The target is a sugar fermentation stimulation protein homolog from Chloroflexota, possibly a single domain of it: MTMDLPRNLVPGTFIRRLNRFAALMDVGGNEVMVHVANSGRLGELLIPEHTMWLSPVDSSHRKTAFDLALVQMETNLCSADSRLPNFLIEEAIRGKHIHEFCGYPDIKREVSYSDSRFDLFLKNAESHCFIETKSVTLVENRIALFPDAPTSRGTKHVNGLIRAKQEGYRSAVVFIVQREDADMCRIQEESDPDFYHALSNAMQCGVDVYAYSCRVSLTDINISKRIPLVEI

The starting design is an 81-residue minibinder: QHPADYDYSEGMSKNEIDDFLEEILAEVEELERQNRGGDPEISREIDQLVDLALKTYKKHRDILDPSMREQLRALFRKYGR

Here is the predicted structure of the unmutated complex.
Amino acid sequence: MTMDLPRNLVPGTFIRRLNRFAALMDVGGNEVMVHVANSGRLGELLIPEHTMWLSPVDSSHRKTAFDLALVQMETNLCSADSRLPNFLIEEAIRGKHIHEFCGYPDIKREVSYSDSRFDLFLKNAESHCFIETKSVTLVENRIALFPDAPTSRGTKHVNGLIRAKQEGYRSAVVFIVQREDADMCRIQEESDPDFYHALSNAMQCGVDVYAYSCRVSLTDINISKRIPLVEI
Amino acid sequence: QHPADYDYSEGMSKNEIDDFLEEILAEVEELERQNRGGDPEISREIDQLVDLALKTYKKHRDILDPSMREQLRALFRKYGR
Repeated sequence: MTMDLPRNLVPGTFIRRLNRFAALMDVGGNEVMVHVANSGRLGELLIPEHTMWLSPVDSSHRKTAFDLALVQMETNLCSADSRLPNFLIEEAIRGKHIHEFCGYPDIKREVSYSDSRFDLFLKNAESHCFIETKSVTLVENRIALFPDAPTSRGTKHVNGLIRAKQEGYRSAVVFIVQREDADMCRIQEESDPDFYHALSNAMQCGVDVYAYSCRVSLTDINISKRIPLVEI
Repeated sequence: QHPADYDYSEGMSKNEIDDFLEEILAEVEELERQNRGGDPEISREIDQLVDLALKTYKKHRDILDPSMREQLRALFRKYGR
């Protein structure tokens, strides 16, 4: 099953980042403010040479704004919306497109466990599974890289998954690489050694760690394939 | 253009709202560190982030963790909101 994109995406050109959540872009010769639902720096994506594909969005006061949907690079597309991983993985599980999460008919979002709120909770008669998802858009030489800056919340959630695993739950961290041009995923110790070591410890404790690439077109997005994680 | 005029939290989950606000707090701390010389451009960027956080807080106050609420209230008090 694929996730459909809006049919009326509009091309634009990047001018500058205003803050973590907004950028100025040129659309048909007009400067417009665009919502960027991705707090990462995105320096490899947000450049004038790339085409920005924008989704028109109505405001509650008849103002029209755009959301950044995709960035078209030289040879492929990237989804820039960091909100999509939870939808993509849930859709793939419901559609039985990924073997790692087979047999879970009950899927819930935003479920609390102790001091953490995890992205997904999967349930069947025998097993309860917490999933934390991570959006990945940085790819160099066909290697997806995470994180591009320190992530203290990411580390906290990984440690929470360890506790859940020790108490009899299944626990997983799932990296969703929102582009197709990655063959593997590497955790950048240099960017966040605490996250790196927490994830390594989680794997030793039996927390599952998976990475998936996505097929991205102008009309739809879906999880494409599982890619290996570089050993940590 | 004033980024605070847009509702960036529309459609966000609780976790996405927490991420959004923590990232704002972190960015304000970084800008404060850069602004020991009182640069008006950096001060304006901070004001815009504080206003964005305030709009998000007013909309989502009831679902925020108590510690997040306290951090945000301290931020608002610091910048006259």

The site includes a largely nonpolar patch around target L18, F21 and M33, bordered by R20, and a charged region containing E110, R117, D119, R153 and K156. The binder meets it mainly through its opening loop and first helix. All binding effects described here are estimated from computed structures, and none has been tested experimentally. Each variant is built on, and compared with, the best design so far, called the working design.

## Variant 1

Q: Binder K14, at the start of helix 1, lies against target R117 and makes backbone hydrogen bonds to it and to E110. What does K14→P do?

A: Computed binding goes up, and the mutation is kept. Proline contacts both target residues and retains the backbone bond to R117. Its rigid ring suits the first turn of a helix and may steady this segment.

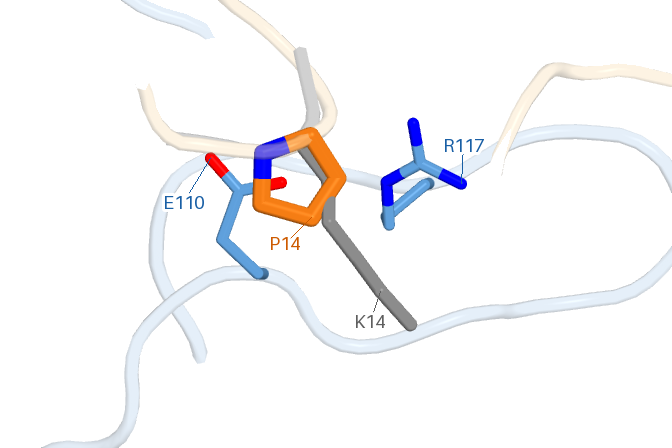
K14→P beside target E110 and R117, with the old side chain gray, the new one orange and target residues blue. These views use one predicted model apiece and draw its polar contacts as dashes; the text follows the consensus of the predictions, so the two can differ.

## Variant 2

Q: In helix 1, binder N15 hydrogen-bonds to target E110, R117 and D119, binder E22 bonds to target S152 and R153, and binder A26 grazes target R20. How does N15→K + E22→R + A26→T fare?

A: Computed binding goes down sharply, and the working design stands. The binder cannot be placed reliably, so its new contacts are unknown. Added positive charge near target arginines is a plausible cause, though no mutation is isolated here.

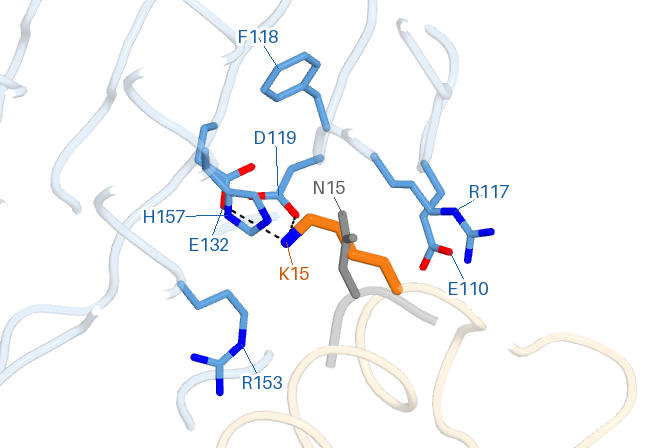
N15→K among target residues including E110, R117 and D119.

## Variant 3

Q: What if N15→H alone alters the binder residue that links target E110, R117 and D119?

A: Again computed binding goes far down, and N15 stays. No dependable bound arrangement emerges. Histidine can form hydrogen bonds, but its ring probably cannot reproduce the geometry of asparagine's compact amide.

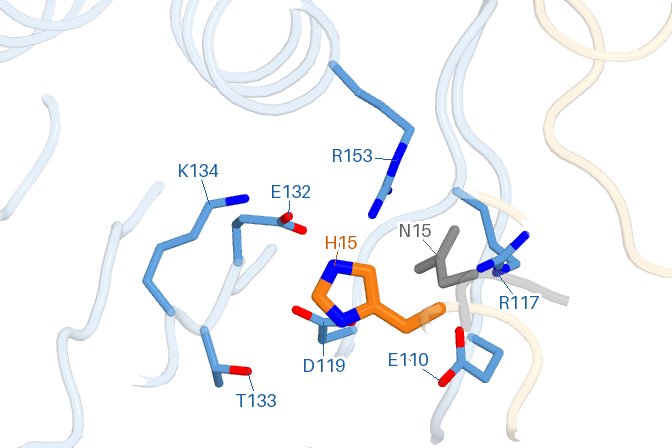
N15→H with nearby target residues including E110, R117 and D119.

## Variant 4

Q: Binder E22 hydrogen-bonds to target S152 and to the backbone of S152 and R153. What follows from E22→N?

A: Computed binding is about the same, so E22 remains. The shorter asparagine still touches target R153 but loses those bonds, and binder N15 loses one to target E110. The glutamate's bonds may add little over bonding to water.

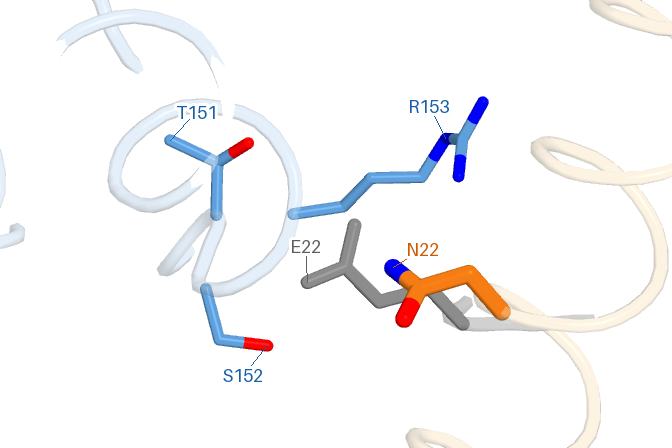
E22→N beside target T151, S152 and R153.

## Variant 5

Q: In the opening loop, binder Y6 rests against target K63 and T64, and binder Y8 against target F21, A22 and H35. What does removing both hydroxyls with Y6→F + Y8→F do?

A: Computed binding holds level, and the tyrosines stay. Binder F8 keeps the same neighbors, while F6 moves to target M33, R62 and A65. The rings seem sufficient at these positions.

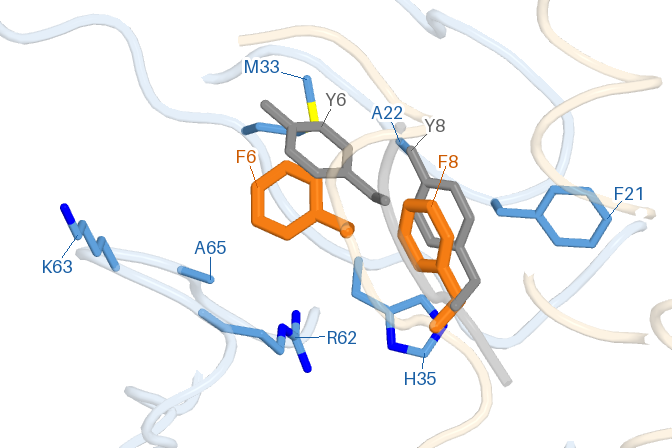
Y6→F + Y8→F near target F21, A22, M33, H35, R62, K63 and A65.

## Variant 6

Q: Binder D65, in the loop before helix 3, forms salt bridges with target R117, R153 and K156. Does lengthening it with D65→E matter?

A: Computed binding goes up greatly, and E65 joins the working design. It keeps the bridges to target R153 and K156, lies along S116 and R117, and hydrogen-bonds to H157 and the R117 backbone. One extra methylene apparently brings the same charge within reach of more partners, outweighing a few contacts lost elsewhere.

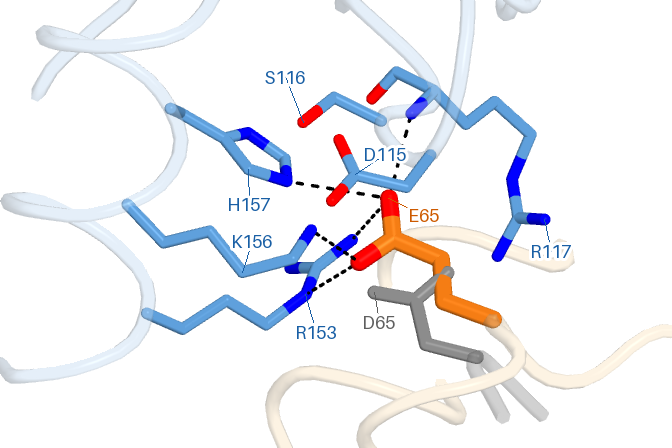
D65→E with target S116, R117, R153, K156 and H157.

## Variant 7

Q: On helix 1, binder D18 forms salt bridges with target R117 and R153, and binder D19 with target R153. What happens with D18→L + D19→L?

A: Computed binding goes down steeply, and the pair is dropped. The modeled placement is too uncertain to show contacts. Leucine is similar to aspartate in shape but nonpolar, so it likely leaves the arginines short of charged partners.

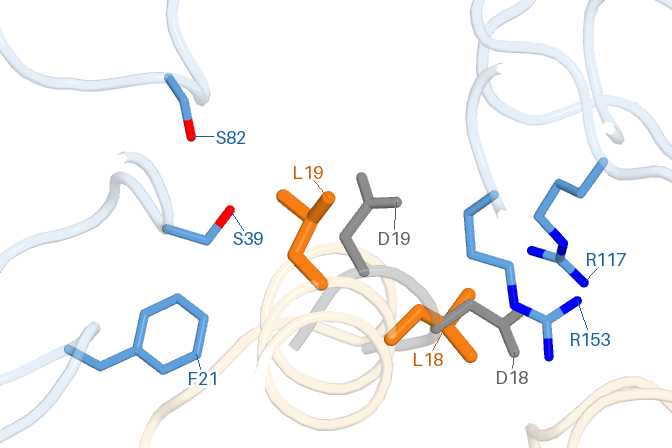
D18→L + D19→L near target residues including R117 and R153.

## Variant 8

Q: Binder R69, in helix 3, has no consistent contact with the target. What is the effect of R69→K?

A: There is little change in computed binding, and R69 stays. Lysine also makes no lasting contact, as expected away from the interface. Binder E23 and I24 lose touch with target F21, without evident cost.

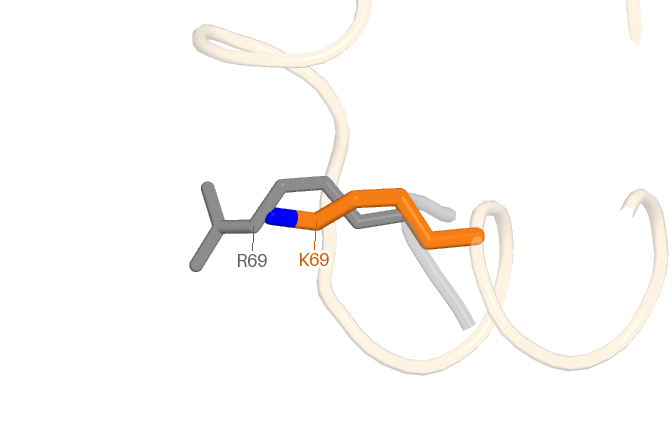
R69→K, with no target residue close enough to draw.

## Variant 9

Q: Binder E27, in helix 1, forms a salt bridge with target R20. How does E27→Y compare?

A: Computed binding stays about level, and the mutation is set aside. Tyrosine only brushes target N19 and R20, while the binder's opening loop gains contacts with target L18 and K63. The bridge appears dispensable.

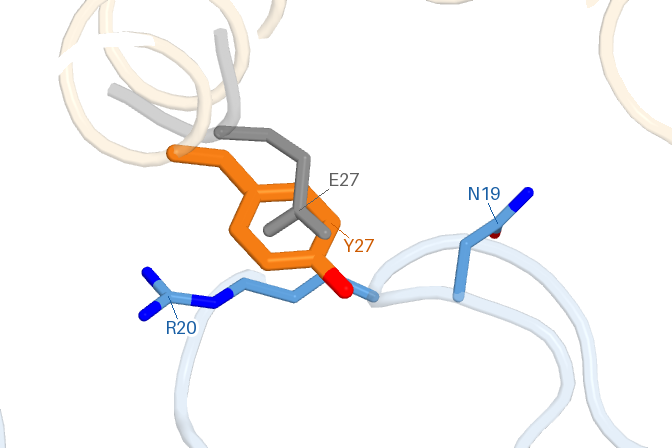
E27→Y beside target N19 and R20.

## Variant 10

Q: What if E27→K reverses the charge that pairs with target R20?

A: Computed binding goes down, so E27 remains. Lysine finds no stable partner, the binder shifts, and its E23 and I24 leave target F21. Since neutral tyrosine is tolerated, repulsion from target R20 is a likelier cause than the missing bridge.

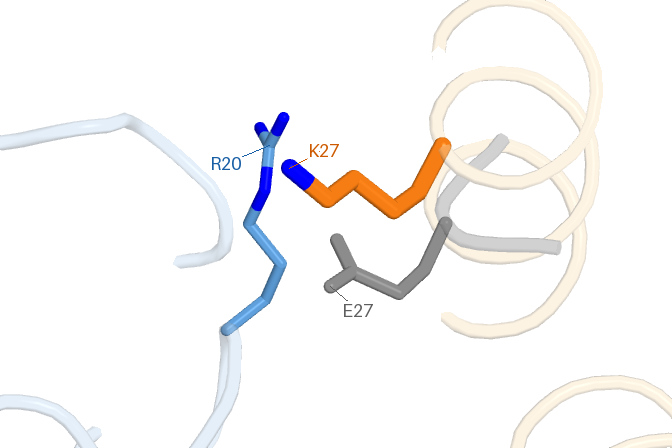
E27→K beside target R20.

## Variant 11

Q: Binder A26 makes only glancing contact with target R20. What does the larger, polar side chain of A26→N bring?

A: Computed binding is essentially unchanged, and the working design keeps alanine. Asparagine just reaches target P150, while binder E23 loses its hydrogen bond to target S39. Both changes may be too minor to matter.

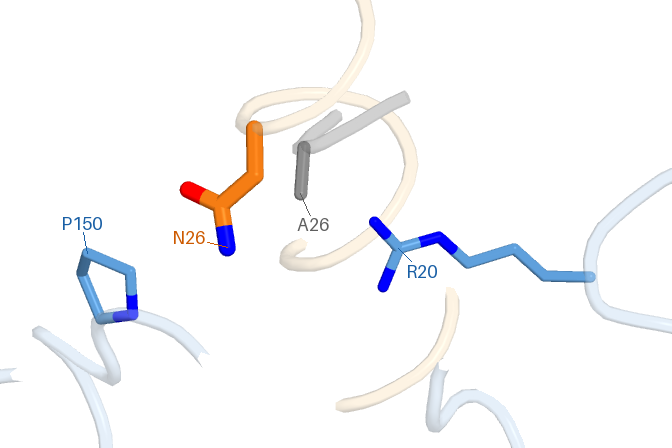
A26→N with target R20 and P150.

## Variant 12

Q: Binder D18 pairs with target R117 and R153, and binder D19 with the latter. Binder E23 touches target F21 and hydrogen-bonds to S39. What results from D18→E + D19→S + E23→F?

A: Computed binding goes down, and none is kept. Binder E18 bridges only to target R153, which the serine scarcely reaches, and binder F23 touches target S39 without a hydrogen bond. Binder P14 and E65 also lose contacts with target R117. A looser hold on that arginine may contribute, but the mutations' effects cannot be separated.

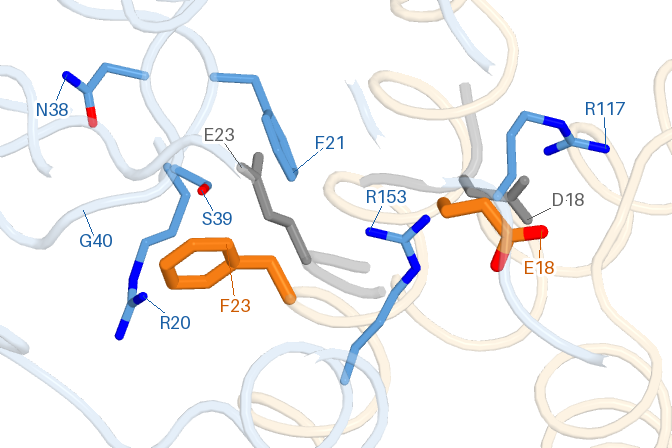
D18→E + E23→F near target residues including F21, S39, R117 and R153.

## Variant 13

Q: Binder F20, in helix 1, sits against target F21, which binder L49 grazes from helix 2. What does F20→M + L49→Y do?

A: Computed binding goes up, and both mutations are carried forward. Methionine keeps the contact with target F21. Tyrosine lies against target N19 and R20 and hydrogen-bonds to the R20 backbone. That added reach is a plausible explanation, although neither mutation is tested alone.

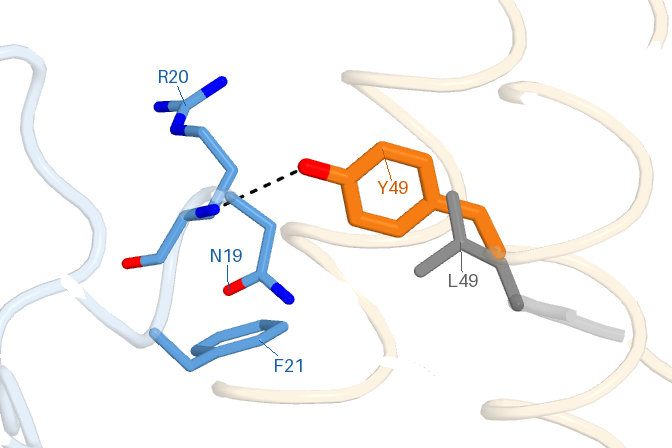
L49→Y beside target N19, R20 and F21.

## Variant 14

Q: Binder E10, in the opening loop, touches target H61, binder D18 bridges target R117 and R153, and binder M20 contacts target F21. How does E10→R + D18→G + M20→R fare?

A: Computed binding goes down by a wide margin, leaving the working design as it is. Binder R10 loses its contact, glycine makes no salt bridges, and the arginine at binder position 20 still meets target F21. The binder shifts, and its Y8 loses target N19 and F21. Lost charge pairing and a more flexible helix could both contribute.

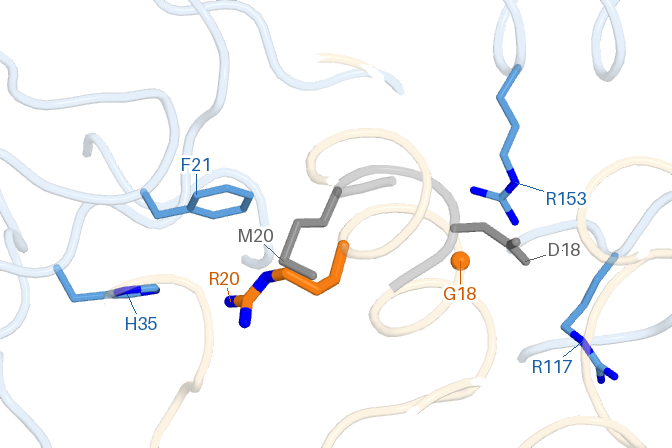
D18→G + M20→R with target F21, H35, R117 and R153.

## Variant 15

Q: Binder D19 forms a salt bridge with target R153. Binder E23 now bridges to target R20 as well as contacting F21 and S39, and binder A26 has no regular partner. What follows from D19→Q + E23→Q + A26→N?

A: Computed binding goes up, and all three are kept. Binder Q19 only skims target D119 and R153. Binder Q23 stays against target F21 and hydrogen-bonds to the S39 backbone, while binder N26 bonds to the backbone of target P150. Binder E22 also gains a bond to target T151. These bonds may outweigh the lost salt bridges. A26→N alone makes little difference in variant 11, so any benefit from it probably depends on its surroundings.

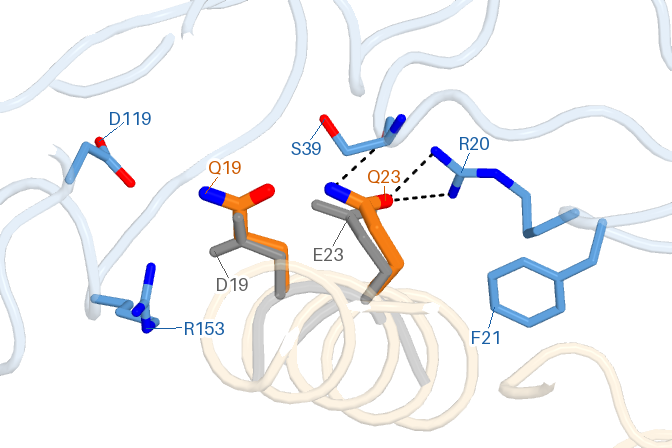
D19→Q + E23→Q with target R20, F21, S39, D119 and R153.

## The resulting design

The best design overall carries K14→P + D19→Q + F20→M + E23→Q + A26→N + L49→Y + D65→E, and its computed binding is far above that of the start: QHPADYDYSEGMSPNEIDQMLEQILNEVEELERQNRGGDPEISREIDQYVDLALKTYKKHRDILEPSMREQLRALFRKYGR

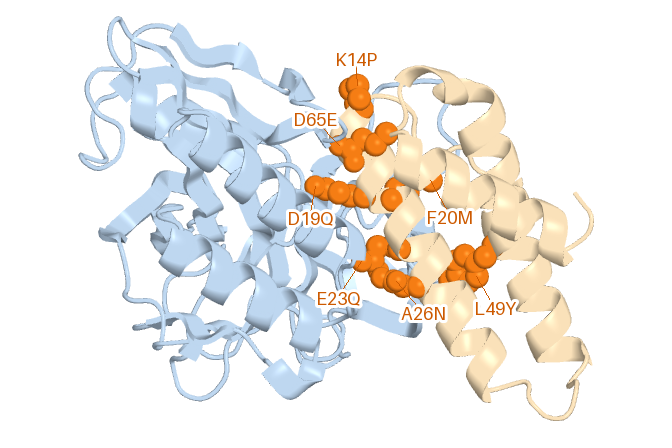
The whole final complex, with the target pale blue, the binder pale orange and side chains that differ from the start as orange spheres.

At the target's charged region, the predictions favor closely fitted polar side chains. These are asparagine at binder position 15 for target E110, R117 and D119, aspartate at 18 for target R117 and R153, and glutamate at 65 to reach target R153, K156 and H157. Proline suits the helix start at binder position 14.

Around target F21, they favor an aromatic ring at binder position 8 and nonpolar contacts from binder M20, I24 and L52, though the last two are never varied. Binder Y49, Q23 and N26 add hydrogen bonds to the target backbone, with gains seen only in combined variants.

The predictions argue against replacing binder N15 or putting a positive charge at position 27. Every variant that alters binder D18 also fares worse, although always alongside other mutations. By contrast, binder positions 22 and 27 each tolerate a neutral replacement, so a hydrogen bond or salt bridge in a model does not always add to computed binding.